# Shaping a minibinder against the organic hydroperoxide resistance regulator

The target is the organic hydroperoxide resistance transcriptional regulator, a bacterial protein that senses organic peroxides. Its binding site is mostly helical, combining alanines and larger nonpolar side chains with several polar residues and a short loop.

Target sequence: MEHHEHDGPEPLLNLDNQLCFAVYATEHAFQRAYKPLLAELGLTYPQYLAMMVLWEGKPLTVNELGRRLGLDSGTLSPLLKRLEAAGYIRRQRGREDERRVDLALTEKGRAAQAKARNVAAAIALKTGCSLDQAQSLLSELNALRKRLLAPAG

The starting binder, 92 residues long: SKKEEAKQLYKDFQDEDYYNNLMKAVEAQLKNPEIGDYALWVIKNFPQDEEYKEVLDELINKLKSAKTVEEAKKIYKEFVKEYGEEVKKLSQ

Modelled complex:
């Protein structure tokens, strides 16, 4: 950040210069953009993100899903109960280790994948990003998150 | 199974919303390649099994050769027709 003739406390107090607000507002903008499109699928934004992990097609446990999404059990448990009640997933306790809860897509959950792809494409168009811009943003945001979550050193 | 996944993919290609959104992405790329290439990349890389991805990659590569939206629509129609014949063979 360059210090020029108007550097005083104004940049520190200006919300438009706060990285944390930029991320906060952008996340809200994504939620607003997704909401009408996801309503046609009957999914909330957090549910959509959970389904994206499931659509990867690899075996998945509840604990692994929580780690991928950065969600604690208080948020994850009601989300999964709603998805199961809506018929998108099944939860199944592991035979070898009862502490393991496996997640599987139902036929309805698998069928929703194509419509979700259309939602993702519509949002991609709305961003106005090139592929290079989107990949740069992803890299920078992932690196920032990693630094913010790192132990104090 | 492979048979069920192929039948589902063929059904997706016939879906009007699927078609319309893919053509919107192609149209965006024809008008402004920088905006459209991200949307097409998202479509190609949306979480899916490898077989679905391979077929979709082939379709999108063919669509990128189009010089107009009307040409892209023709390419899409021919691809879906050809793929439907392959799915029929799997059902036997």
């Amino acid at each position: 950040m360059e210090h020029h003739e108007h550097d005083g406390p104004e940049p520190l107090l200006n919300l438009d210069n706060q990285l944390c607000f930029a991320v906060y507002a952008t996340e809200h903008a994504f939620q607003r953009a997704y909401k009408p499109l996801l309503a046609e699928l009957g999914l909330t934004y957090p549910q959509y993100l959970a389904m994206m992990v499931l659509w990867e097609g690899k075996p998945l446990t509840v604990n692994e899903l929580g780690r991928r999404l950065g969600l604690d059990s208080g948020t994850l448990s009601p989300l999964l109960k709603r998805l199961e009640a809506a018929g998108y997933i099944r939860r199944q306790r592991g035979r070898e280790d009862e502490r393991r809860v496996d997640l599987a897509l139902t036929e309805k959950g698998r069928a929703a994948q194509a419509k979700a792809r259309n939602v993702a494409a519509a949002i991609a168009l709305k961003t106005g990003c090139s592929l290079d811009q989107a990949q740069s943003l992803l890299s920078e945001l992932n690196a920032l998150r990693k630094r913010l979550l790192a132990p104090a050193g | 199974s492979k048979k069920e996944e192929a039948k589902q993919l063929y059904k997706d290609f016939q879906d009007e919303d699927y078609y319309n959104n893919l053509m919107k992405a192609v149209e965006a790329q024809l008008k402004n390649p920088e905006i459209g290439d991200y949307a097409l990349w998202v479509i190609k890389n949306f979480p899916q099994d490898e077989e679905y991805k391979e077929v979709l990659d082939e379709l999108i590569n063919k669509l990128k050769s189009a010089k107009t939206v009307e040409e892209a629509k023709k390419i899409y129609k021919e691809f879906v027709k050809e793929y439907g014949e392959e799915v029929k063979k799997l059902s036997q």

All structures and binding effects described here are computed predictions, not measurements.

At the outset, the binder's third helix lays Y38, W41, V42 and I43 along the target surface from R117 to A134. In the following binder loop, F46 and P47 meet target M52 and W55. Each variant is made from, and compared with, the best design so far, called the template. Replacements always refer to the binder.

## The third helix and its surroundings

Would one anticipate the W41A/P47I variant to bind the target less well than the starting template?

Result: Yes, far weaker binding is predicted. In the third helix, W41 rests against target L131, which alanine hardly reaches. In the loop, P47 touches target M52, W55 and E56 and makes a backbone hydrogen bond to Q113; isoleucine exchanges all this for contact with target R117. Binder D12 also leaves target A114. Either replacement could contribute to the loss, and neither is kept.

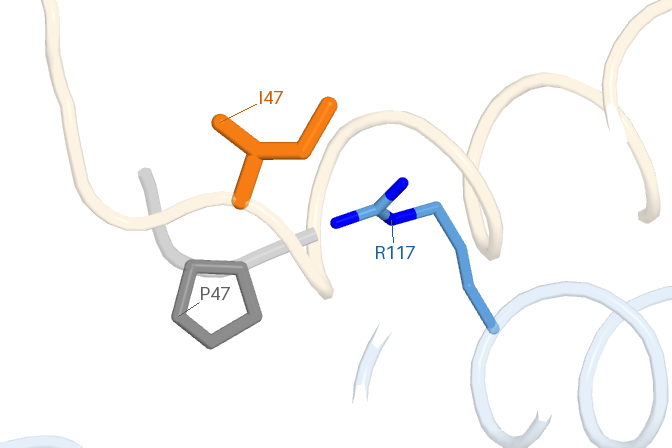
P47I near target R117, with the old binder laid onto the new pose, the old side chain in gray, the new one in orange and the target in blue. Only one of the repeated predictions is pictured each time, with dashes for its possible hydrogen bonds; a bond that most other predictions lack is treated as absent in the text.

Can you tell me if F46W compromises binding?

Result: Yes, modelled binding is compromised. The loop's F46 nestles among target M52, W55, Q113, A116, R117 and A120. Tryptophan keeps most of these neighbors, reaches target Y48 and hydrogen-bonds to the Q113 backbone, while binder D12 gains a salt bridge with target R117. However, binder I35, Y38 and V42 lose target G128, C129 and A124, respectively. The larger ring may lever the third helix away, and F46 stays.

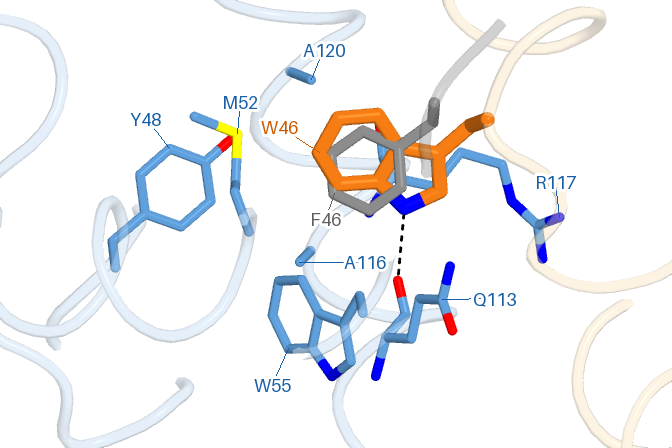
F46W among target Y48, M52, W55, Q113, A116, R117 and A120.

Suppose someone swaps in A28Q/D37E. Would that be an upgrade for binding?

Result: No, the prediction is more of a wash. A28 in the second helix only grazes target L125, as D37 in the third does target L131. Both longer side chains make fuller contact, but their polar tips may offer little to a leucine. The template is unchanged.

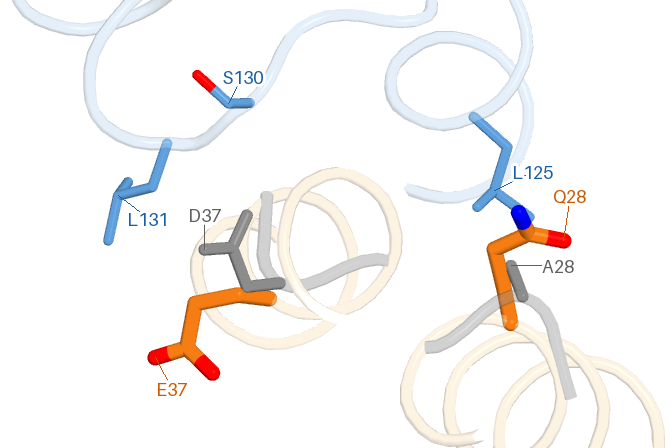
D37E and A28Q with target L125, S130 and L131.

How would you rate E34M for affinity: positive, negative or null?

Result: Negative, according to the prediction. E34, in the third helix, skims target C129, S130 and L131, whereas methionine settles against S130. A small polar serine may be poor compensation for leaving a greasy side chain partly exposed. E34 remains.

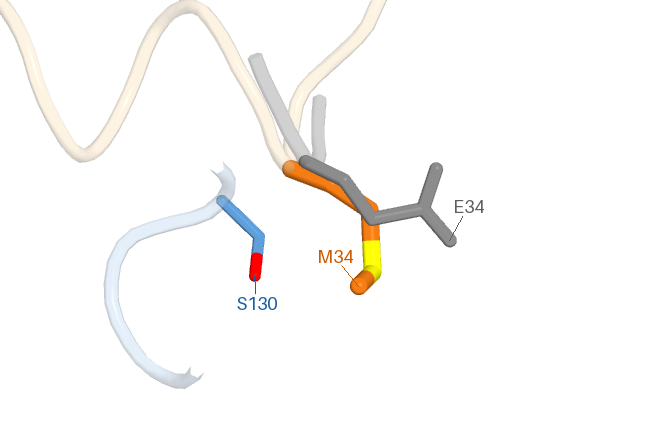
E34M beside target S130.

## Around target W55, L125 and L131

Does A25L/Q48G make this binder stickier to the target?

Result: Yes, it is predicted to be stickier. A25 in the second helix has no steady partner, but leucine reaches target A121 and L125, a good nonpolar match, and binder A28 now lies against L125 too. In the loop, Q48 gives up its hydrogen bond to target R117, and glycine bonds backbone to backbone with target W55. Either change could account for the gain, and both enter the template.

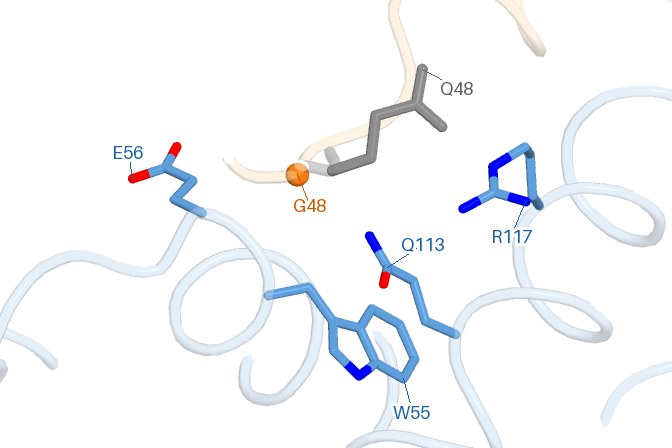
Q48G with target W55, E56, Q113 and R117.

So if I now introduce G48Y, does binding go down?

Result: Yes, computed binding drops. Tyrosine leans on target Q113 and R117, but the backbone hydrogen bond with target W55 disappears. Glycine may permit a close approach or a loop shape that tyrosine cannot manage. G48 is retained.

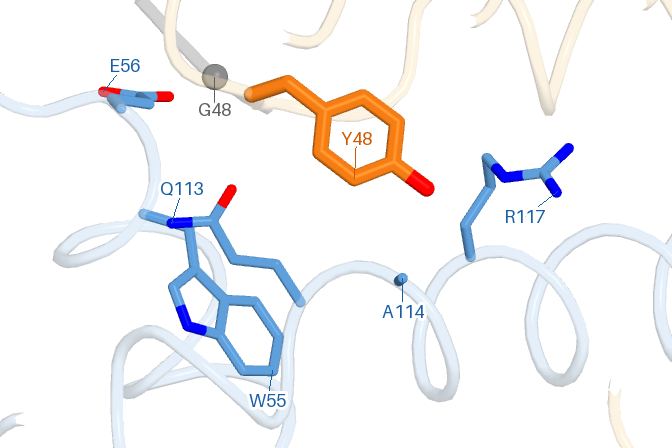
G48Y with target W55, E56, Q113, A114 and R117.

Would one anticipate the W41I variant to bind less well than the template?

Result: Yes, weaker binding is expected. Isoleucine still meets target L131, as tryptophan does, but binder P47 loses its backbone hydrogen bond to target Q113. A smaller side chain on the third helix may alter how the loop sits. The template keeps W41.

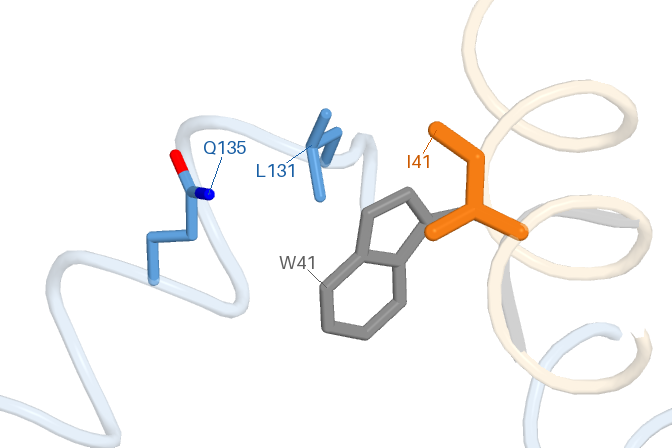
W41I near target L131 and Q135.

Can you tell me whether W41V compromises binding?

Result: Yes, predicted binding suffers. Valine also touches target L131, so the contacts alone do not explain the loss. Tryptophan's broad face probably covers that leucine better than a smaller residue can, which also fits the isoleucine and alanine variants. W41 again stays.

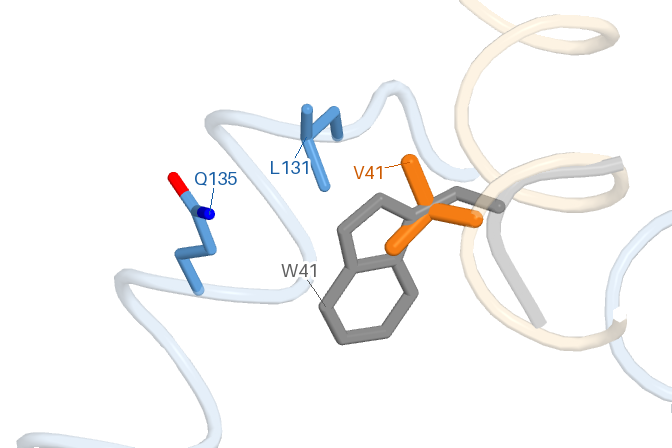
W41V near target L131 and Q135.

## Along the target helix from A111 to L125

Suppose someone swaps in Q8Y/A39Y. Is that an upgrade?

Result: No, it is a predicted downgrade. In the first helix, Q8 contacts target A111, while tyrosine merely brushes target E107. In the third, position 39 shifts from target L125 to A121, and binder I35 loses target G128. A bulky ring may not fit where alanine does, though the effects of the two replacements cannot be separated. Both are dropped.

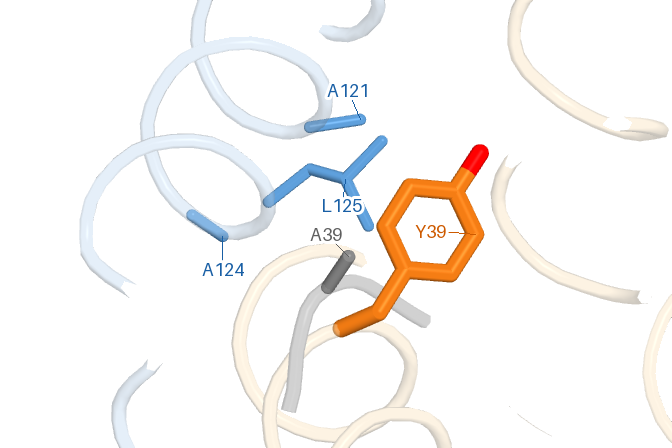
A39Y with target A121, A124 and L125.

Would you rate D12Y as positive, negative or null for affinity?

Result: Most likely null, as modelled. Aspartate and tyrosine both sit against target A114, so this first-helix position seems to tolerate quite different chemistry. D12 remains in the template.

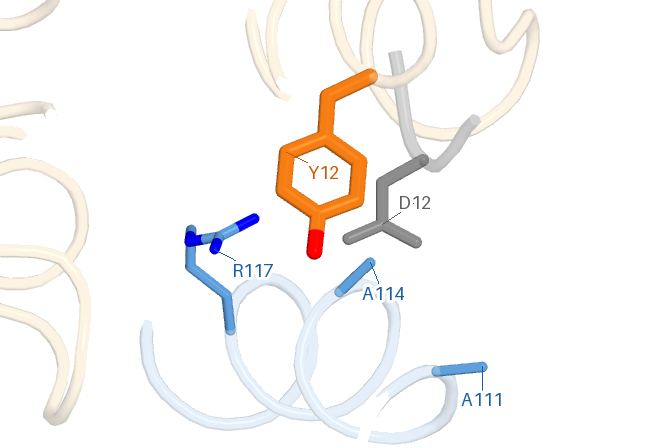
D12Y with target A111, A114 and R117.

Does Y18F make the binder stickier?

Result: No, it is computed to be about equally sticky. Y18 in the second helix touches target A114 and N118 and hydrogen-bonds to R117. Phenylalanine, lacking the hydroxyl, makes only glancing contact with them, which suggests that these interactions add little overall. Y18 is left in place.

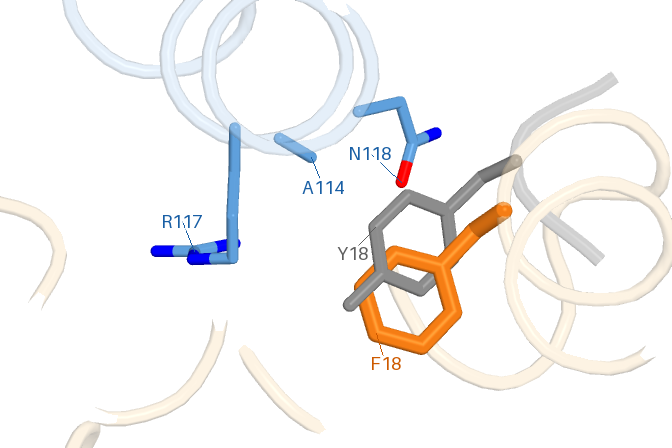
Y18F with target A114, R117 and N118.

## The binder loop and the helices before it

So if I introduce D49P, does binding go down?

Result: No, predicted binding goes up. Either residue at this loop position lies just at the fringe of target W55 and E56, so direct contact does not explain the gain. Elsewhere, binder D12 forms a salt bridge with target R117 and binder Y18 closes against that arginine, while binder P47 slips off target W55 and E56. Proline restricts the backbone and may hold the loop nearer its bound shape. D49P joins the template.

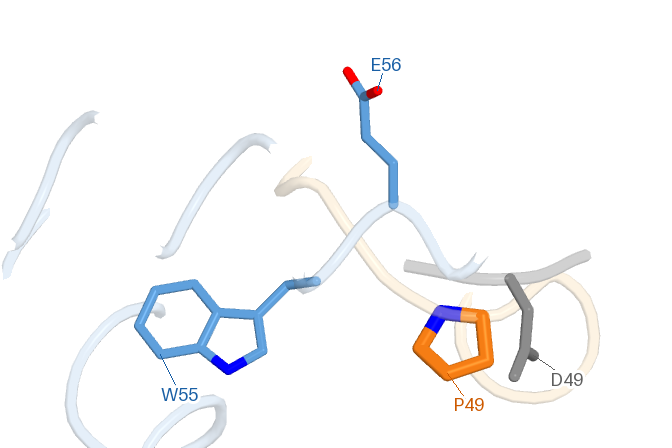
D49P near target W55 and E56.

Would one anticipate the I43F variant to bind less well than this template?

Result: No, better binding is expected. Like isoleucine, phenylalanine in the third helix lies against target R117 and A121, and it adds a backbone hydrogen bond to R117. Binder P47 regains target W55 and E56. Meanwhile, binder D12 loses its salt bridge, and binder Y18 loses its hydrogen bond to target R117 and its contact with N118. A flat ring plausibly suits the arginine's long side chain well enough to help offset those losses. I43F is carried forward.

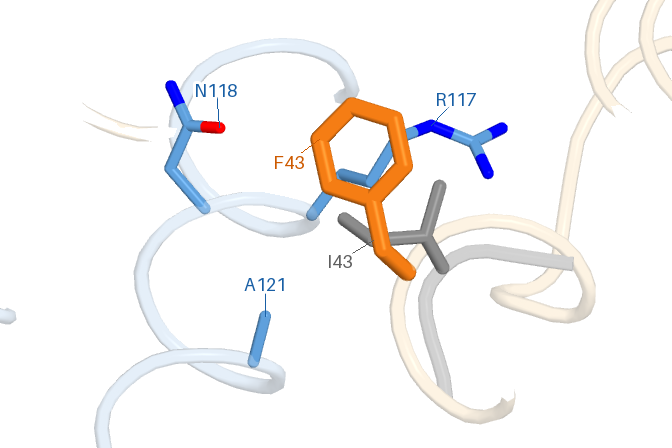
I43F with target R117, N118 and A121.

Can you tell me if A28G compromises binding?

Result: Yes, computed binding is weaker. The methyl group of A28 touches target L125, whereas glycine finds no lasting contact and may also loosen the second helix. Glutamine, tolerated earlier alongside D37E, does reach that leucine. A28 stays.

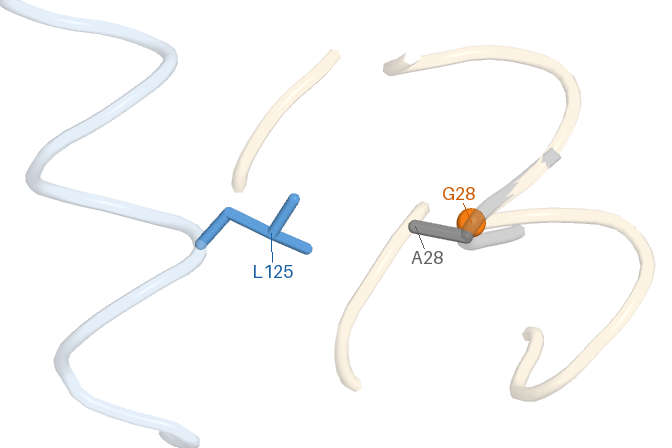
A28G beside target L125.

Suppose someone swaps in Y38V. Would binding get an upgrade?

Result: No, a downgrade is predicted. From the third helix, Y38 spans target A124, C129, S130, L131 and A134, and valine holds only S130 and L131. Although binder V42 picks up target A121, a short side chain at position 38 apparently cannot bridge the target's loop and the helices on either side. Y38 is retained.

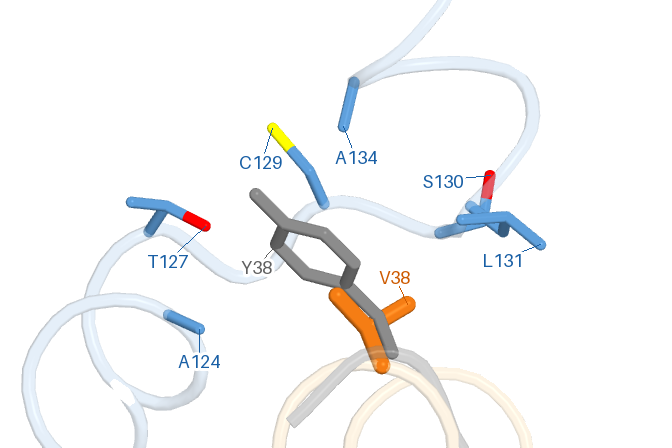
Y38V with target A124, T127, C129, S130, L131 and A134.

How would you rate F46L for affinity: positive, negative or null?

Result: Negative, by the prediction. Leucine keeps target M52, A116, R117 and A120 and adds a backbone hydrogen bond to R117, but it loses target Y48, W55 and Q113. Since tryptophan also fares worse here, the pocket seems to prefer an aromatic ring of moderate size. The template keeps F46.

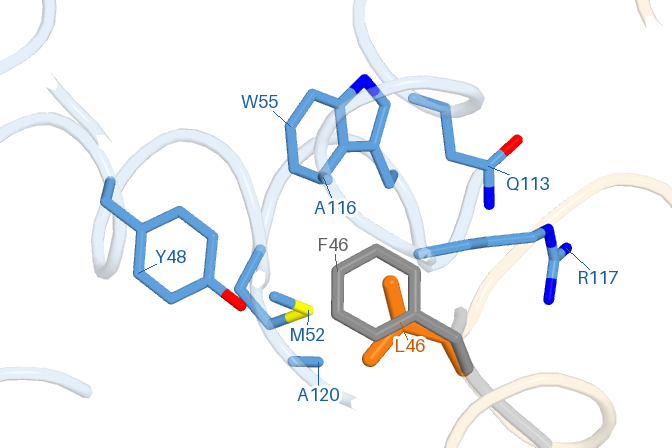
F46L among target Y48, M52, W55, Q113, A116, R117 and A120.

## The whole interface

The best design overall is A25L/I43F/Q48G/D49P. It is predicted to bind far better than the starting binder, and its interface is modelled with confidence.

Final sequence: SKKEEAKQLYKDFQDEDYYNNLMKLVEAQLKNPEIGDYALWVFKNFPGPEEYKEVLDELINKLKSAKTVEEAKKIYKEFVKEYGEEVKKLSQ

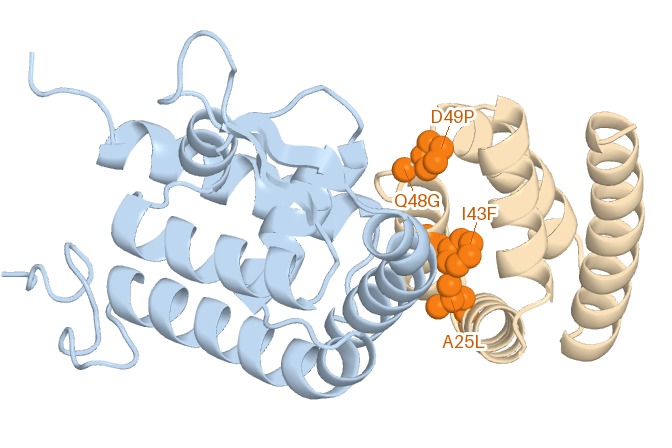
The final complex, with the target in pale blue, the binder in pale orange and the side chains that differ from the start as orange spheres.

What, then, does this target want from a binder? The predictions favor well-fitted aromatic side chains along the third helix and loop: Y38 across the target's short loop, W41 over target L131, F43 against target R117 and A121, and F46 in the pocket by target M52 and W55. They also favor nonpolar cover for target L125, supplied here by binder L25, A28 and A39. The preferred loop continues with P47, G48 and P49, pairing backbone hydrogen bonds to target Q113 and W55 with what is probably a well-defined shape. The gain from L25 and G48 is known only for the pair.

The predictions disfavor smaller side chains at binder positions 28, 38 and 41, leucine or tryptophan at 46, tyrosine at 48 and methionine at 34. Isoleucine at 47 and tyrosine at 8 or 39 are suspect, though each appears only with another replacement. Polar contacts from binder positions 12 and 18 seem dispensable, and a new hydrogen bond is not expected to improve binding if it comes at the cost of the surrounding fit.